User: I have an 81-residue minibinder designed against an O-methyltransferase domain-containing protein from Fusarium oxysporum. How does it sit on its target?

Target: MAGYAKARPQWTEVYPYKERLGEDTDASAPWLVDVGGGLGHELLGLALENVPGRLVLQDLSAVIEEAKSSGNLPKIIEAIPHDFFTPQPAECKGAKTYFMRLILRDWPDAECATILSHLRDAMAKDYSRLLINETILRDVGAPWQLTSLDWTMMGMLVNRERAESQWRQILNDAGLKIIKIYYKGIKSVIEATLA

Starting design: MIERLGLTPAERREFLELRAGLRKIVVPDDDPEDMAIVEEAVVEYFAERQRRGLRERGPLRSTLSELRSRFRRLRRRRRRR

Modelled complex:
Amino acid sequence: MAGYAKARPQWTEVYPYKERLGEDTDASAPWLVDVGGGLGHELLGLALENVPGRLVLQDLSAVIEEAKSSGNLPKIIEAIPHDFFTPQPAECKGAKTYFMRLILRDWPDAECATILSHLRDAMAKDYSRLLINETILRDVGAPWQLTSLDWTMMGMLVNRERAESQWRQILNDAGLKIIKIYYKGIKSVIEATLA
Amino acid sequence: MIERLGLTPAERREFLELRAGLRKIVVPDDDPEDMAIVEEAVVEYFAERQRRGLRERGPLRSTLSELRSRFRRLRRRRRRR
């Protein structure tokens, strides 16, 4: 039937976005910003729905050019070049939603802290949500695994997935707090807000 | 494997950037087999760059284009088993 690696649920099947993100939206800012969103595949599903506002795709200029050249990016999706190691651009401040799928797994904790700090600075208190779509490991003591990762984290390893307690720590350190983690199979969505 | 490359700190940062950039283009669904190929492509690129004595970063667009070609070739090779 479906291929194992290609059957992962779309994040909207895990997170009830209509209920959580659908009310009291501010049209002067994006409804959802897909940070590091690559070619925009996650936004394509949203573009087929009645969403409350503007959709923004952010990635490096080379990736944004590739996304635009494909001819498959609907006009409702604004494609904006952005390096997430730099502050969010003014037009993306105060978004209802900042979404990151499979971004923070690529980076060590220090780099994640930088990325998260810029999102924190862009979020509006009592309004903005940060959604992180990643696989979350069980909290089974694995300090030795983390130690091994430290000396090999220079990019030679396969994916480094974090346990729930590790996610709580890096988000708390960035001034964010987890509202809820939505689990479904091996895929999870962390919903966080300003602490 | 990356340790064998002897990357400088700047090159290690560049490795992470290129791996992340390539993944976003060729592996949107986080397939572990394809992720391994992404890593192999980036390693191969740096090994070749070192063999040629080239230390400077190329433009991101052309580098990602080269990495995609390496990814496709390596992926085809694995399918030939």

Model: All structures and outcomes here are computed predictions, not laboratory measurements. On the binder's first helix, L16 rests against target W107 and P108, and A20 against target D106. Binder R23 and K24 form salt bridges with target D106 and D59, respectively. In the following loop, D30 pairs with target R105, while R61 and R68 on the third helix pair with target E65 and E66. This design is the baseline until a variant outranks it.

User: For the first round, does I2Y+D30E make it a weaker binder?

Model: Yes, it is predicted to be weaker. Near the binder's N-terminus, I2 leans on target M156, whereas Y2 finds no lasting partner. The longer E30 stays against target L102 but trades the salt bridge with target R105 for a hydrogen bond to target T135. The pose shifts, and either edit could be responsible.

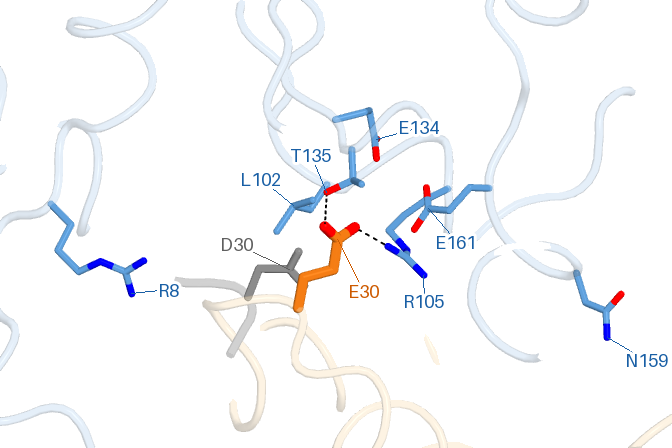
D30E is shown near target L102, R105 and T135, with the old side chain gray, the new one orange and target residues blue. Here and below, any dashes link polar atoms that lie close in one sampled model; the text counts only contacts that most of the models share.

User: Characterise the effect of L16Q+D31P on binding.

Model: Very unfavourable: predicted binding suffers badly. The variant has no reliable pose, so any explanation is inference. Polar glutamine may suit the rings of target W107 and P108 less than leucine does. Binder D31 has no stable contact, but proline could restrict the shape of its loop.

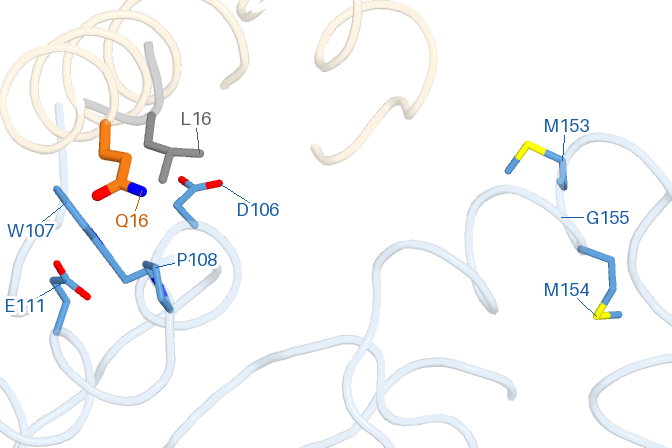
L16Q is shown with target W107, P108 and M153.

User: How should D30Y+E39M rank against the baseline?

Model: Far below it in predicted binding, with no dependable placement on the target. Tyrosine removes the charge that pairs with target R105 and adds bulk beside target L102. Methionine replaces a second-helix glutamate that lies against target M156. Their effects cannot be separated.

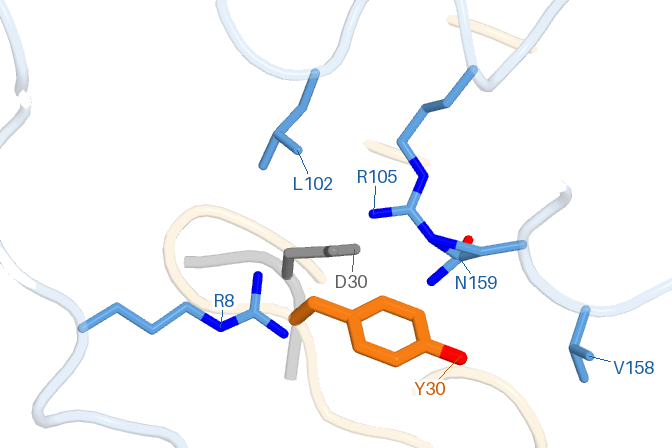
D30Y is overlaid on the earlier pose, near target L102 and R105.

User: With R12F+R19W, is binding tightened or loosened?

Model: Greatly loosened, by the look of the prediction. Both edits lie on the first helix, where R12 has no regular partner and R19 hydrogen-bonds to the backbone of target L157. Bulky aromatics may fit poorly in place of flexible arginines, but no trustworthy pose emerges to show how.

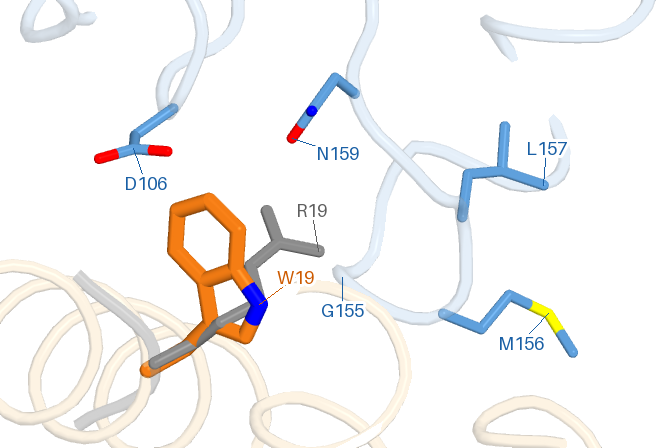
R19W is overlaid on the earlier pose, near target M156, L157 and N159.

User: Does R68E weaken or strengthen the binder's grip?

Model: It weakens the modelled grip. Reversing this third-helix charge breaks the salt bridge with target E66, and E68 finds no replacement. The binder shifts, pairing its R61 with target E66 and its E39 with target R160, apparently without making up the difference. An acid probably suits this acidic patch poorly.

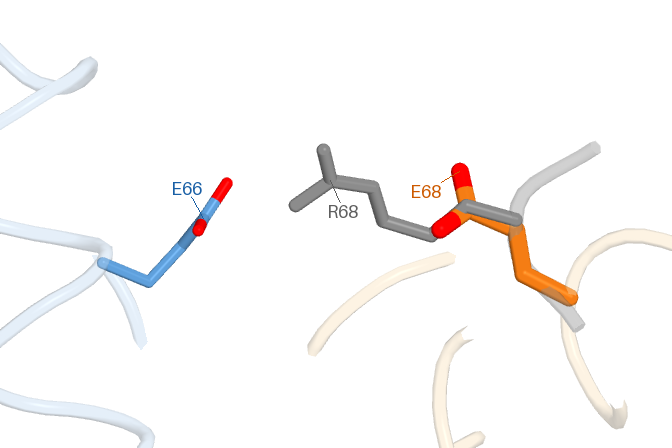
R68E is shown with target E66.

User: Label G21V+M35E as a gain, a loss or neutral for binding.

Model: A predicted gain. On the second helix, M35 only grazes target N159, whereas E35 forms a salt bridge with target R105. On the first, V21 brushes target L60 and V63, where glycine has no consistent contact. The new charge pair is a plausible cause, though the pose shifts and neither edit is tested alone. Both enter the baseline.

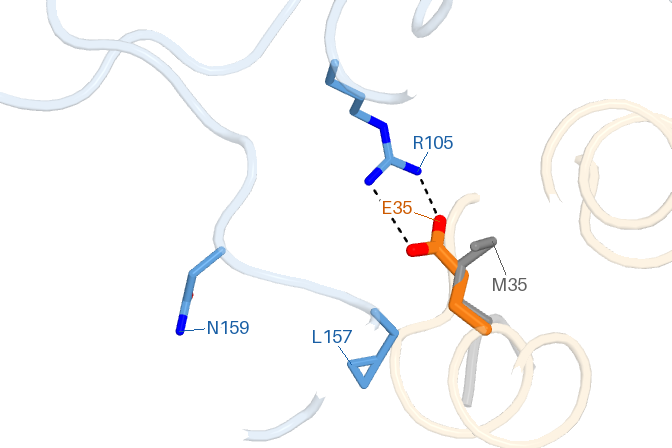
M35E is shown with target R105, L157 and N159.

User: Does D29G+E39D make this new baseline a weaker binder?

Model: Not weaker, just about equivalent in the prediction. Loop position 29 goes from no stable contact to skimming target L102, and position 39 now holds no steady contact with either acid. As the pose shifts, binder K24 loses its salt bridge with target D59 but hydrogen-bonds to the backbone of target R101. Such exchanges may cancel out. Neither edit is kept.

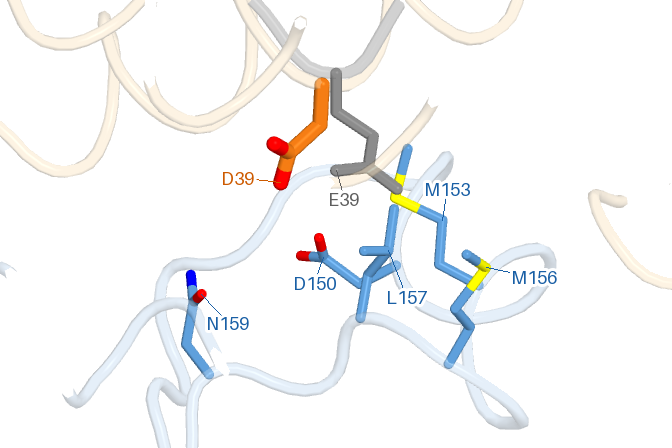
E39D is shown with target M153, M156 and L157.

User: Characterise the effect of A20S.

Model: Favourable: computed binding improves. Like alanine, serine sits snugly against target D106, but its hydroxyl adds a hydrogen bond to that residue. This probably explains the gain, since it supplies a polar partner with little extra bulk. A20S joins the baseline.

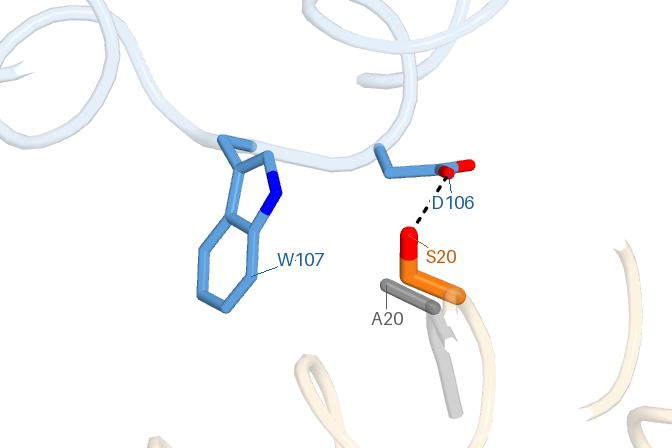
A20S is shown with target D106 and W107.

User: Where does M1F+K24T rank against the baseline?

Model: Below it, as predicted. Binder position 1 has no settled contact either way. K24, however, lies along target G38, hydrogen-bonds to the backbone of target G36 and pairs with target D59. Short, uncharged threonine only grazes these residues, making K24T the likelier cause.

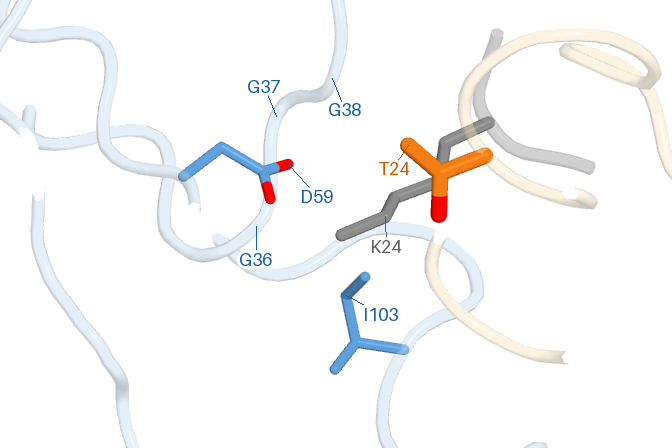
K24T is shown with target G36, G38, D59 and I103.

User: With L16D+R68E, is binding tightened or loosened?

Model: Sharply loosened, going by the prediction, and no convincing pose remains. L16D puts a charge where leucine covers target W107 and P108, while R68E again removes the partner of target E66. R68E alone does less harm on the starting design, which suggests that losing the hydrophobic leucine adds to the damage.

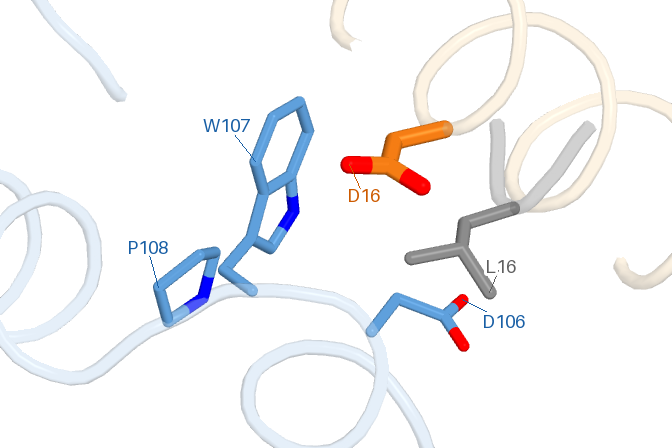
L16D is shown with target D106, W107 and P108.

User: Does K24I+D31Q weaken or strengthen the grip?

Model: It is expected to weaken it severely, and the binder's placement becomes uncertain. Branched, nonpolar isoleucine cannot reproduce lysine's bonds to target G36 and D59. Binder D31 has no steady partner, but an effect of D31Q on the loop cannot be excluded.

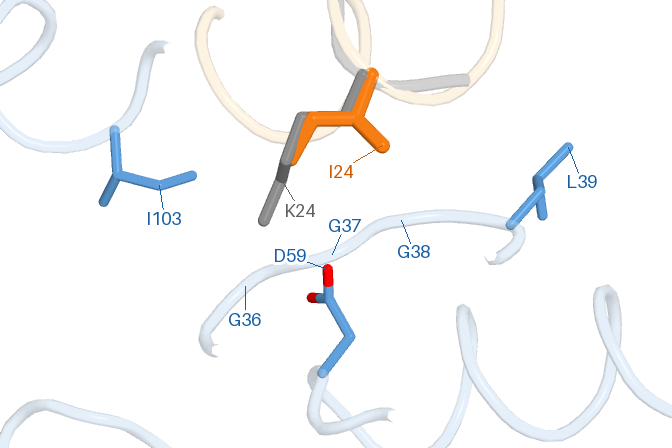
K24I is overlaid on the earlier pose, near target G36, G38 and D59.

User: Is P32V+L64Q a gain, a loss or neutral?

Model: A predicted loss. On the second helix, V32 lightly meets target L157, where proline has no lasting contact. On the third, Q64 gives up leucine's faint touch on target A62. These small differences do not readily explain the result.

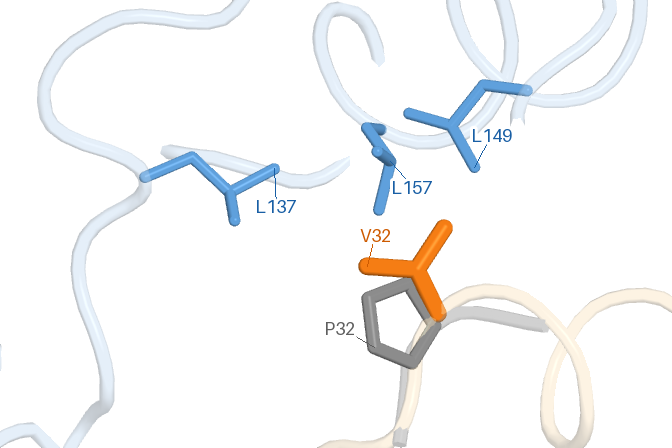
P32V is shown near target L137, L149 and L157, with the old binder overlaid on the new pose.

User: Does K24R+R68Q make it a weaker binder?

Model: Not weaker; predicted to be stronger, in fact. R24 keeps the salt bridge with target D59 and the backbone hydrogen bond to target G36, and now nestles against target G36 and I103. Binder I25 also settles onto target V63. Q68 gives up the salt bridge with target E66 and merely brushes it. Arginine's broad, charged tip may fill its site well enough to outweigh that loss, though this round does not isolate it. Both edits enter the baseline.

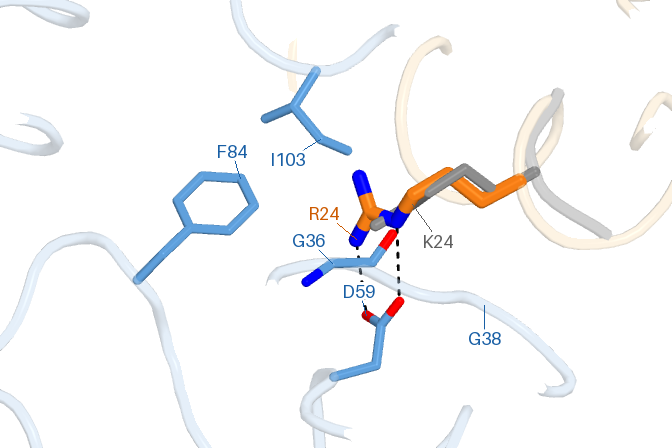
K24R is shown with target G36, D59 and I103.

User: Characterise the effect of S20V+R23M.

Model: Strongly unfavourable: modelled binding falls a long way. V20 presses against target D106 and W107 but lacks serine's hydrogen bond. M23 only skims target R105, losing arginine's salt bridge with target D106 and its packing and backbone hydrogen bond with target L102. Together the edits strip polar partners from target D106, a likely reason for the drop.

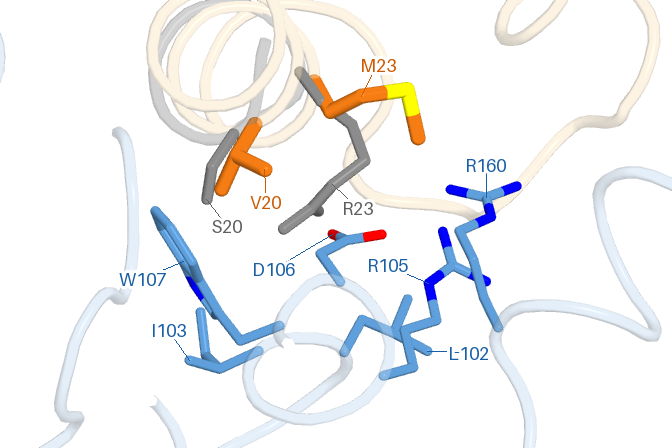
S20V+R23M is shown with target L102, R105, D106 and W107.

User: How should R24H rank against the baseline?

Model: Far below it in computed binding. Histidine stays against target I103 and hydrogen-bonds to the backbone of target L102, but the links to target G36 and D59 disappear. Binder R13 also leaves target F85. Shorter and usually neutral, histidine seems to lack the reach and charge this site prefers.

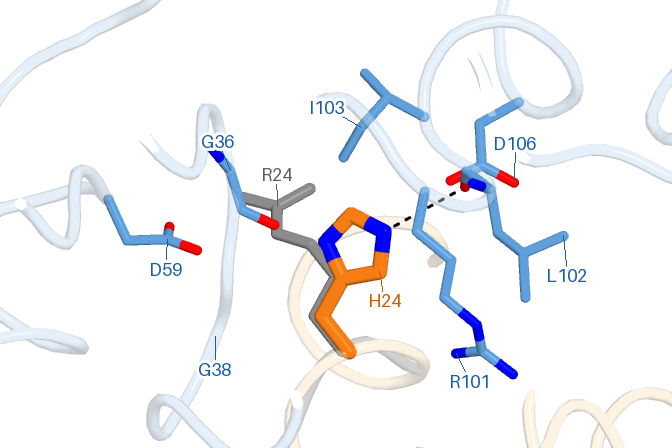
R24H is shown with target G36, D59, L102 and I103.

User: Which design is best overall?

Model: The one carrying A20S+G21V+K24R+M35E+R68Q. Its predicted binding is far better than the starting design's, and its interface is modelled with confidence.

Final design: MIERLGLTPAERREFLELRSVLRRIVVPDDDPEDEAIVEEAVVEYFAERQRRGLRERGPLRSTLSELQSRFRRLRRRRRRR

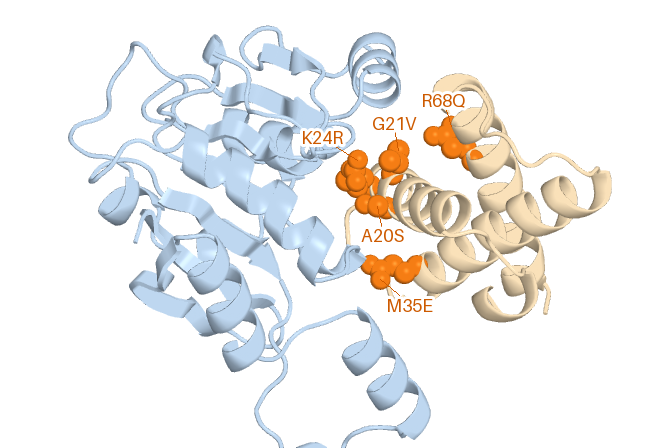
The whole final complex is shown with the target pale blue, the binder pale orange and side chains that differ from the start as orange spheres.

User: What does this target want from a binder?

Model: The predictions favor a first helix that matches the chemistry of the target's loops. That means hydrophobic L16 against target W107 and P108, a small hydrogen-bond donor at position 20 beside target D106, and R23 pairing with that same acid. Position 24 does best with a long, positive side chain reaching toward target G36 and D59, although one variant loses that salt bridge at no overall cost. Single edits support the choices at 20 and 24, while the case for 16 and 23 rests on paired edits.

Around this core, the predictions favor E35 facing target R105, with V21 carried alongside it, and retaining D30, which ends up against target L102 and paired with target K187. On the third helix, binder L60 meets target L60 and A62, and R61 pairs with target E65. Position 68 can be neutral, at least alongside R24.

They argue against an acid at binder position 68, polar or charged replacements at 16, nonpolar replacements at 20 and 23 together, and shorter, uncharged side chains at 24.